# Shaping a nanobody against an FeS cluster biogenesis protein

The target was an FeS cluster biogenesis domain-containing protein from Vagococcus vulneris.

Target sequence: MIRMRLTISDDVLKVVPELKKGFVLTLNDGSNDFSSAQGCCMIGERCLLIPTDSLIEPFNIVVNSNVSKVWISKYDTMFINGNMTLDINPTAKTIMLRNDGGIIDSNVTVYKETATKVN

Starting nanobody sequence: QVQLVESGGGSVQAGGSLRLSCAASGSTSSLNAMGWFRQAPGKEREGVAALLIPIGFTYYADSVKGRFTVSLDNAKNTVYLQMNSLKPEDTALYYCAASPLLSSRLRFPEIYNYWGQGTQVTVSA

Structure prediction before any mutation:
Amino acid sequence: MIRMRLTISDDVLKVVPELKKGFVLTLNDGSNDFSSAQGCCMIGERCLLIPTDSLIEPFNIVVNSNVSKVWISKYDTMFINGNMTLDINPTAKTIMLRNDGGIIDSNVTVYKETATKVN
Amino acid sequence: QVQLVESGGGSVQAGGSLRLSCAASGSTSSLNAMGWFRQAPGKEREGVAALLIPIGFTYYADSVKGRFTVSLDNAKNTVYLQMNSLKPEDTALYYCAASPLLSSRLRFPEIYNYWGQGTQVTVSA
């Protein structure tokens, strides 16, 4: 049974077109090595989008979306769940993740680190 | 099926720089992760820096951030570790590691299937 759904707005796809190939939706809280945060006691979960066309362990749960394949971990589902939307906050111009209960993260981070090429 | 050969180790004074190389041969098109580990006498092997190749993600241990840079020459199947501002605490045997596994757990040695023999880095005060 589909318990989670993610609707991605066209405005988000204009800002981050690499999400069209697929992505991981996870926490930027230190629970994974992609995180830049160190388990902070901030205003709640910080979310991280990691563009990818392939499954990355342990993000092996698929979230139904209107655009592309979205992966999440079992740990992530404790914080990121429900009928969700990714949209642009029109005032702040940040990426916002919401669900039926309200705002999950008002400033979602997109991973952009790239390995340095030799010359 | 994959062989890893490290080079570039040696002795240097504190504040100096070294560049380590790890040449991969064999079935290298199957590799999704490559990285560097180090082990000092009496200590456990620790992850230093690693790449998750398909997404260009780089991991760095907190102790080396800003000083070390990992990079990949995909045409030569060679990963590099540029080590700047070296400290005596960086003294260790440095190992190259590689894995076919696409995993977010790059700092953990158990995800890596292939290991080099190691190259010694010694940093004197």

The site comprised a target loop bearing acidic D33 and aromatic F34, another around I56 and E57, and a stretch from Y111 to the C-terminus. The starting binder's CDR2 lay against target F34, I56, Y111 and A115, its CDR3 reached both loops, and its framework residue L72 paired backbones with target T116. Residues are numbered sequentially along each chain, not by an antibody scheme.

All structures and binding outcomes here were computed by a predictive model, not measured. Each round mutated the parent, meaning the best design up to that point, and was compared with it.

## Round 1: T58→Y

T58→Y in CDR2 was predicted to be harmful, and the parent was kept. The threonine had rested against target A115, whereas the tyrosine variant could not be placed on the target with confidence. A large ring may have been hard to accommodate where the two chains ran close together.

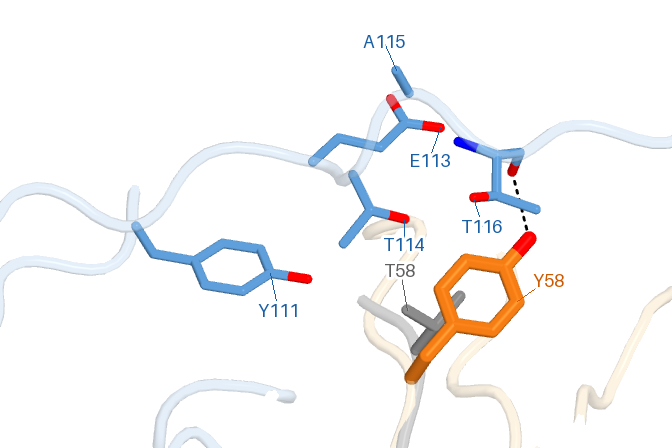
T58→Y near target Y111 and E113 to T116, with the old side chain gray, the new one orange and target residues blue. These views use one predicted model apiece and draw its polar contacts as dashes; the text counts only contacts that most of the models share.

## Round 2: F57→Y/S103→H/S104→R

With F57→Y/S103→H/S104→R, predicted affinity fell and the set was dropped. In CDR2, F57 had touched target D33, F34 and Y111. In CDR3, S103 had only grazed the target, while S104 had met target F34 and hydrogen-bonded to the backbone of E57. All three side chains grew, but no reliable pose emerged and none could be blamed individually.

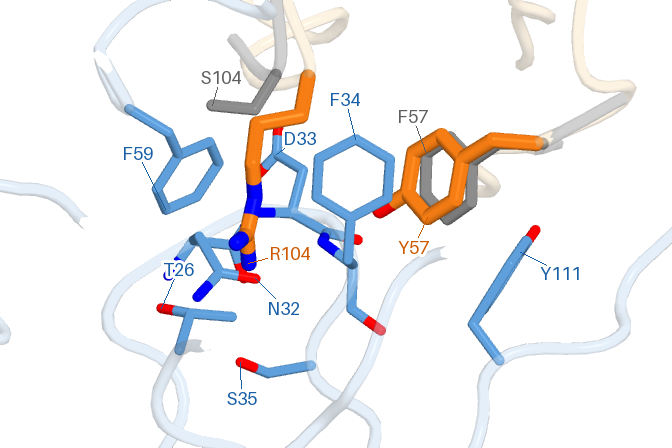
S104→R and F57→Y laid onto the parent's pose, near target D33, F34, F59 and Y111.

## Round 3: F57→A

The predicted effect of F57→A was negative, so the parent stayed. Alanine removed the CDR2 ring that had lain against target D33, F34 and Y111, and the binding mode became uncertain. This parent apparently depended on those contacts to hold its position.

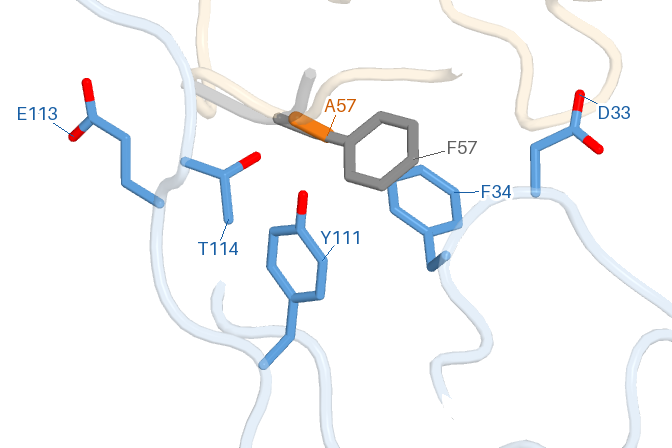
F57→A beside target D33, F34 and Y111.

## Round 4: F57→N/S103→F/R107→W

F57→N/S103→F/R107→W was predicted to be deleterious and was discarded. It replaced the ring beside target F34 and Y111 with a polar amide, enlarged a peripheral CDR3 serine, and removed the charge behind binder R107's salt bridge to target D33. Any of these could have contributed, and there was no dependable complex to inspect.

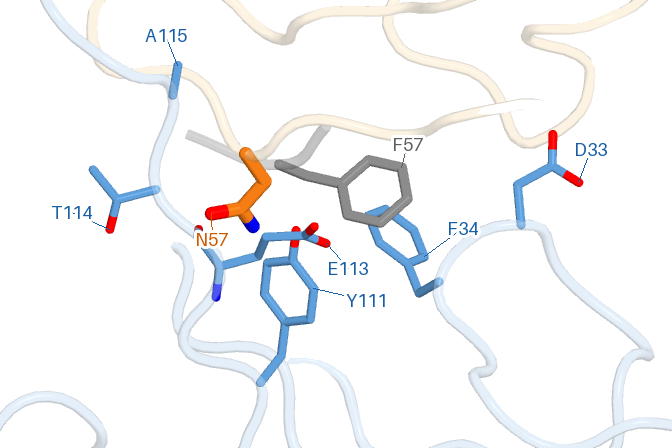
F57→N overlaid on the parent's pose, near target D33, F34 and Y111.

## Round 5: S103→L

S103→L in CDR3 lowered predicted affinity and was not kept. The serine had made only glancing contact with target I56 and E57, yet the leucine variant had no convincing placement. Such slight contacts did not explain the loss, though a larger hydrophobic residue might have altered the loop's shape.

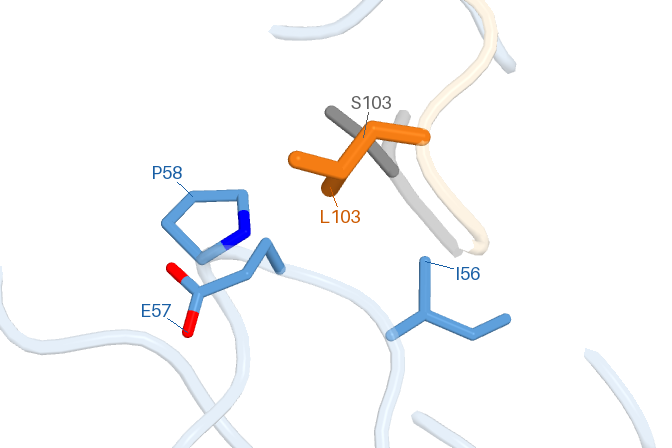
S103→L laid onto the parent's pose, beside target I56, E57 and P58.

## Round 6: L102→V

For L102→V the predicted effect was negative, leaving the parent unchanged. This CDR3 leucine had leaned on target S54 and I56 while its backbone bonded to that of E57. With valine, the pose was uncertain. Valine is also hydrophobic, but it is shorter and branches nearer the backbone, so reach and shape may have mattered.

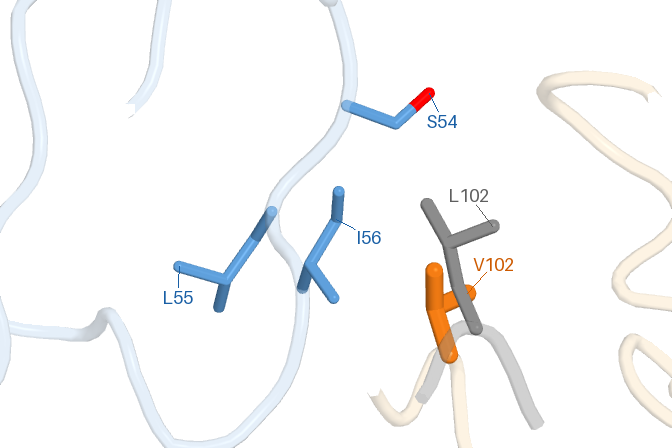
L102→V next to target S54, L55 and I56.

## Round 7: L106→F

L106→F in CDR3 was predicted to be beneficial, and the variant became the parent. Leucine had scarcely reached target D33. Phenylalanine lay against both D33 and F34, and its backbone hydrogen-bonded to D33. A broad aromatic face plausibly suited this loop, which offered a ring of its own.

Elsewhere, binder S104 gained a backbone bond with target D33, and binder F57 reached target I50 and E113. CDR2 also gave up some contacts: L51 with target A115, I55 with target F34, and G56's backbone bond with target T114.

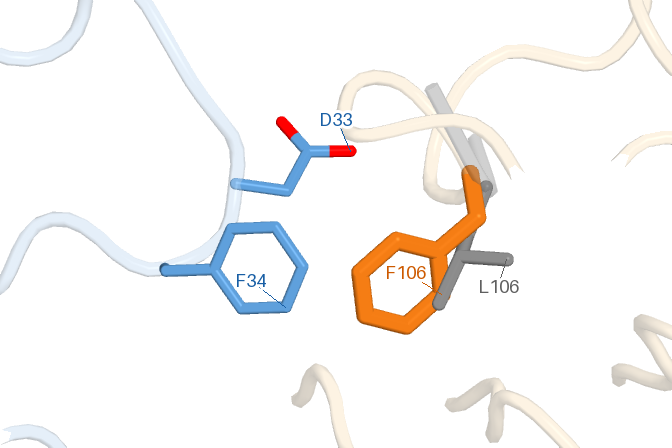
L106→F beside target D33 and F34.

## Round 8: S104→M

Predicted affinity fell steeply with S104→M, which was rejected. The CDR3 serine had bridged two target loops, bonding to the backbones of D33 and E57 while nestling against F34 and F59. The variant could not be confidently positioned, probably because methionine was too long for that space and lacked serine's hydroxyl.

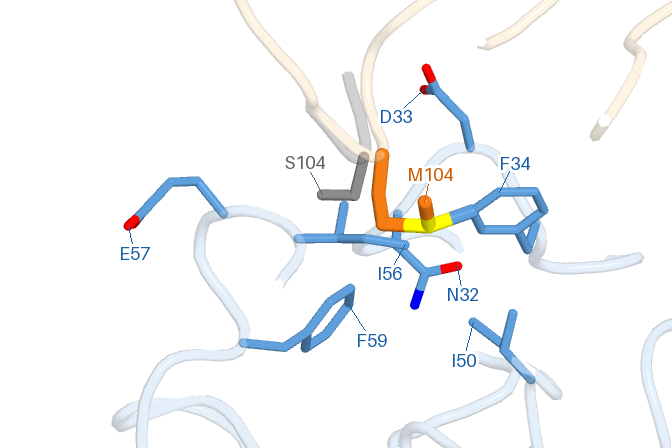
S104→M among target D33, F34, E57 and F59.

## Round 9: S103→T

S103→T was predicted to be neutral, and the parent was retained. Like serine, threonine merely brushed target I56 and E57. Binder S104 gained contact with target N32, while framework L72 lost a backbone bond with target V118. This edge position seemed to accept a small polar replacement more readily than the earlier leucine.

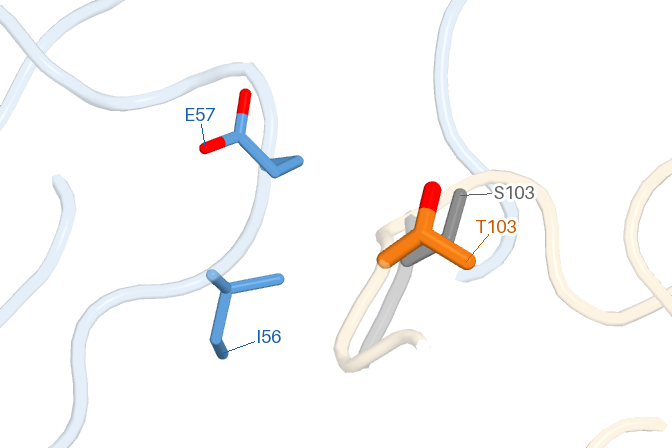
S103→T alongside target I56 and E57.

## Round 10: I55→E

I55→E in CDR2 was predicted to be very harmful and was dropped. The isoleucine had made a hydrophobic contact with target I56, and no trustworthy pose was found with glutamate. Pressing a carboxylate against a nonpolar side chain strips away water without supplying a bonding partner, a likely cost here.

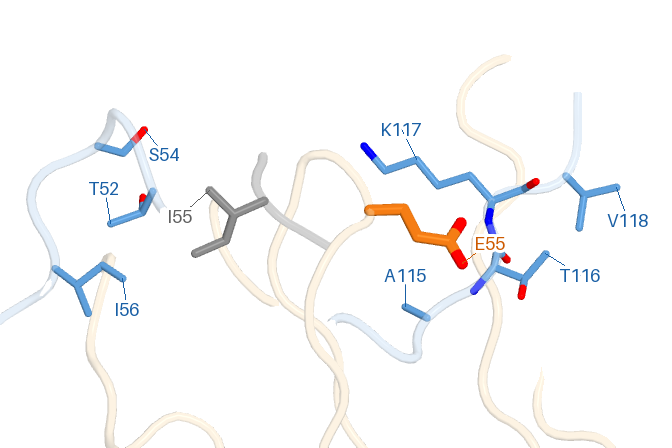
I55→E superimposed on the parent's pose, near target T52, S54, I56 and K117.

## Round 11: I53→P/L102→Q/F106→W

The predicted effect of I53→P/L102→Q/F106→W was strongly negative, so the parent stood. In CDR2, I53 had hardly touched target K117. In CDR3, L102 had met target I56, and F106 had covered target D33 and F34. Proline restricts the backbone, glutamine adds polarity and tryptophan needs more room, but their effects could not be separated, and the variant's placement was unresolved.

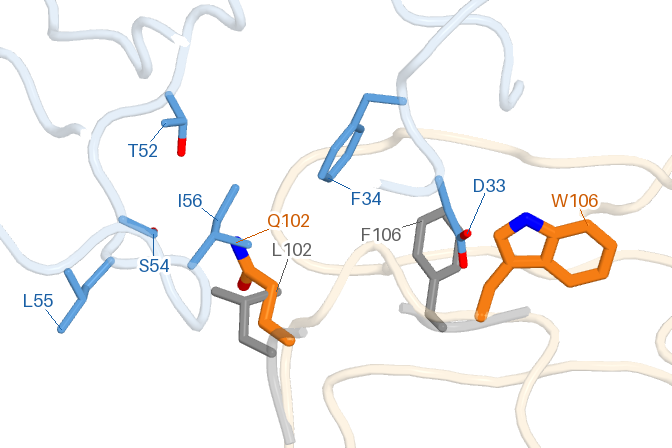
L102→Q and F106→W laid onto the parent's pose, near target D33, F34, S54 and I56.

## Round 12: F57→A

With F57→A, predicted affinity rose sharply, and this variant became the parent. The phenylalanine had contacted target F34, I50, Y111 and E113, of which alanine kept F34 and Y111. The backbones of binder G56 and T58 gained hydrogen bonds to target T114, and T58 released one to target Y111. Removing the ring may have let CDR2 settle more favorably along the target chain.

The same mutation had been predicted to be harmful in round 3, and the two parents differed only by L106→F. Perhaps, once F106 secured CDR3, the CDR2 ring was no longer needed as an anchor. A mutation's value can depend on a residue in another loop.

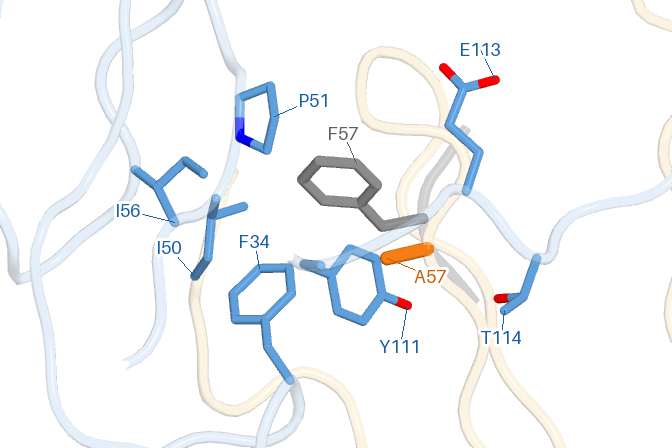
F57→A among target F34, I50, Y111, E113 and T114.

## Round 13: T58→A/P100→S/S103→T

T58→A/P100→S/S103→T was predicted to be helpful, and all three mutations were carried forward. In CDR2, A58 still touched target T114 and bonded to it through the backbone, but lacked threonine's additional hydrogen bond and its contact with target A115. In CDR3, position 100 had no stable target contact before or after, and position 103 still skimmed target I56 and E57. Binder I55 regained contact with target F34. These changes did not clearly explain the gain, and no single mutation could be credited.

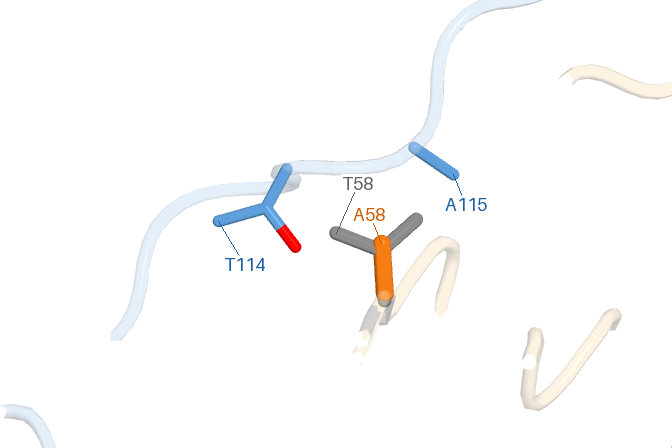
T58→A beside target T114 and A115.

## Round 14: A58→T/L102→P/T103→S

A58→T/L102→P/T103→S brought a large fall in predicted affinity and was discarded. Binder position 58 traded its hold on target T114 for contact with A115, position 103 stayed peripheral, and binder R105 newly touched target S31. In CDR3, P102 kept the backbone bond with target E57 but lost leucine's contact with target I56. Proline was a reasonable suspect, since the other mutations restored earlier residues, but it was not tested alone.

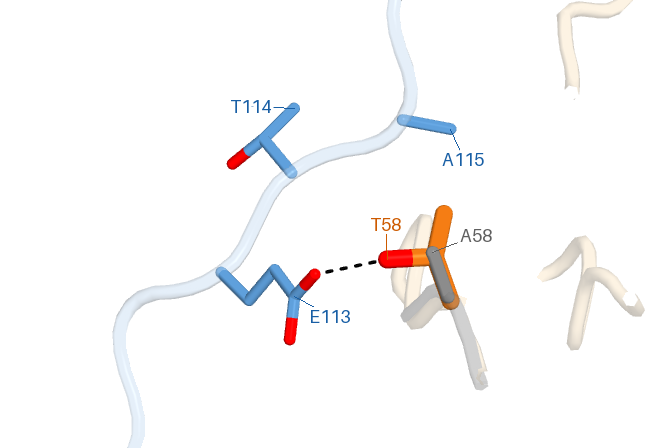
A58→T near target E113, T114 and A115.

## Round 15: F106→L

The reversion F106→L was predicted to be highly deleterious, so phenylalanine stayed. Its ring had rested on target D33 and F34, with a backbone bond to D33, and leucine left the complex poorly defined. As in round 7, hydrophobicity alone seemed insufficient at this CDR3 position.

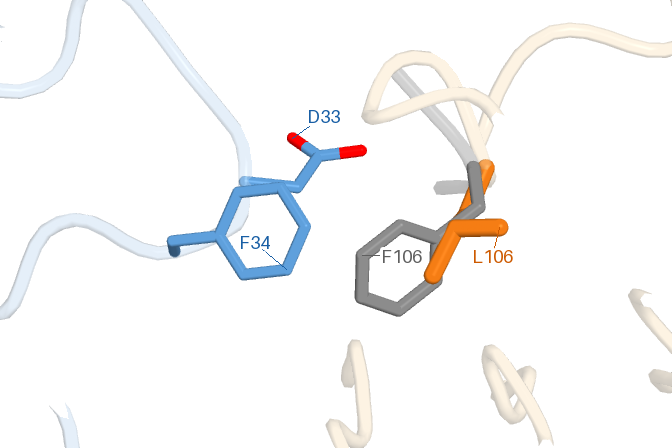
F106→L next to target D33 and F34.

## Round 16: F106→T

F106→T had a strongly negative predicted effect and was not adopted. Threonine preserved the backbone bond to target D33 but lost the ring's packing against D33 and F34. Binder S104 and R107 also lost their backbone bonds to target D33, and S104 parted from target F59. The ring therefore appeared to help seat the neighboring stretch of CDR3.

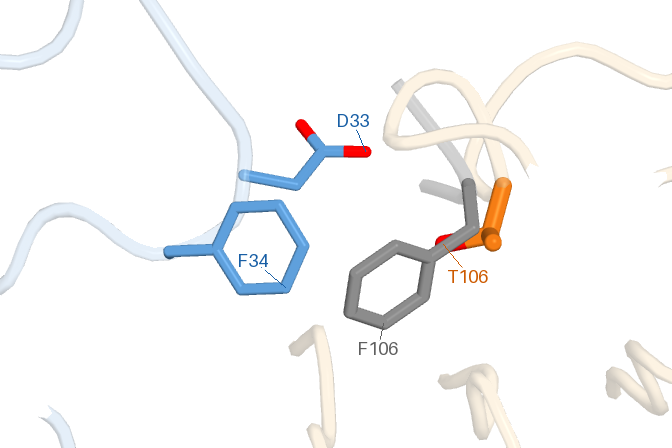
F106→T with target D33 and F34.

## Round 17: A58→Y

Predicted affinity fell markedly with A58→Y, and the parent was kept. Tyrosine touched target T114 and A115, but its backbone bond moved from target T114 to Y111. Binder L51 lost contact with target A115, and binder G56 and L72 lost backbone bonds with target A115 and T116, respectively. The bulky ring probably disturbed the pairing of the chains, consistent with round 1.

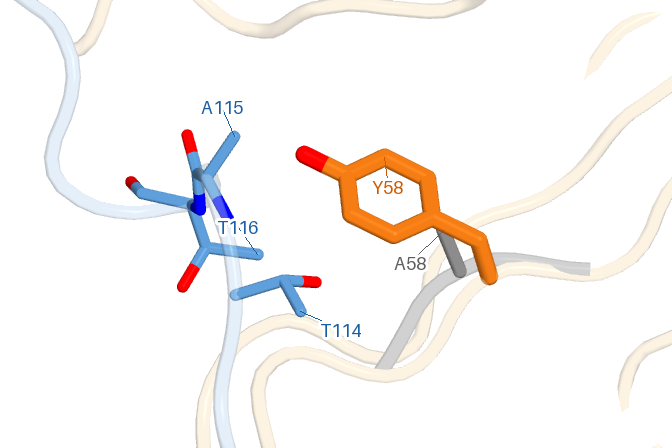
A58→Y beside target T114, A115 and T116.

## What this target wants from a binder

The best design came from round 13 and differed from the start by F57→A/T58→A/P100→S/S103→T/L106→F. Its predicted binding was far better than the starting nanobody's, and its interface was modelled with confidence.

Final sequence: QVQLVESGGGSVQAGGSLRLSCAASGSTSSLNAMGWFRQAPGKEREGVAALLIPIGAAYYADSVKGRFTVSLDNAKNTVYLQMNSLKPEDTALYYCAASSLLTSRFRFPEIYNYWGQGTQVTVSA

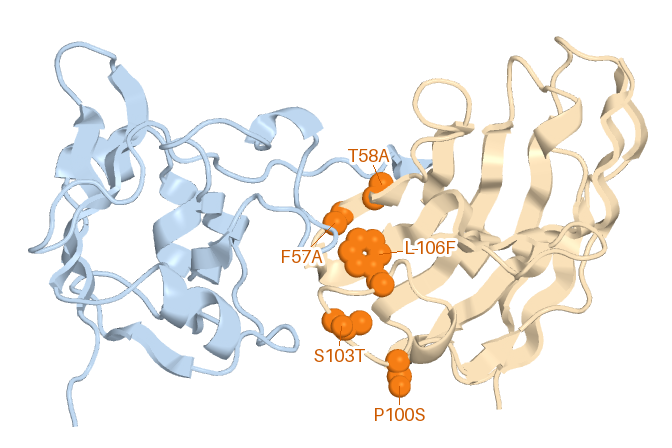
The whole final complex, with the target pale blue, the binder pale orange and side chains that differ from the start as orange spheres.

In CDR3, the predictions favored phenylalanine at 106 against target D33 and F34, a small serine at 104 bonding to both target loops, and leucine at 102 against target I56. Binder R107 supplied a salt bridge to target D33, although its contribution was never isolated. Serine and threonine both suited peripheral position 103.

In CDR2, they favored a hydrophobic residue at 55 and, once F106 was present, alanine at 57. A small residue fitted at 58. This arrangement accompanied backbone pairing of binder G56 with target T114 and A115, and of framework L72 with target T116 and V118.

The predictions argued against glutamate at binder position 55, tyrosine at 58, valine at 102, leucine at 103, methionine at 104 and loss of the ring at 106. Overall, they favored an aromatic anchor on the target's D33 and F34 loop, with small side chains wherever the two backbones needed to meet.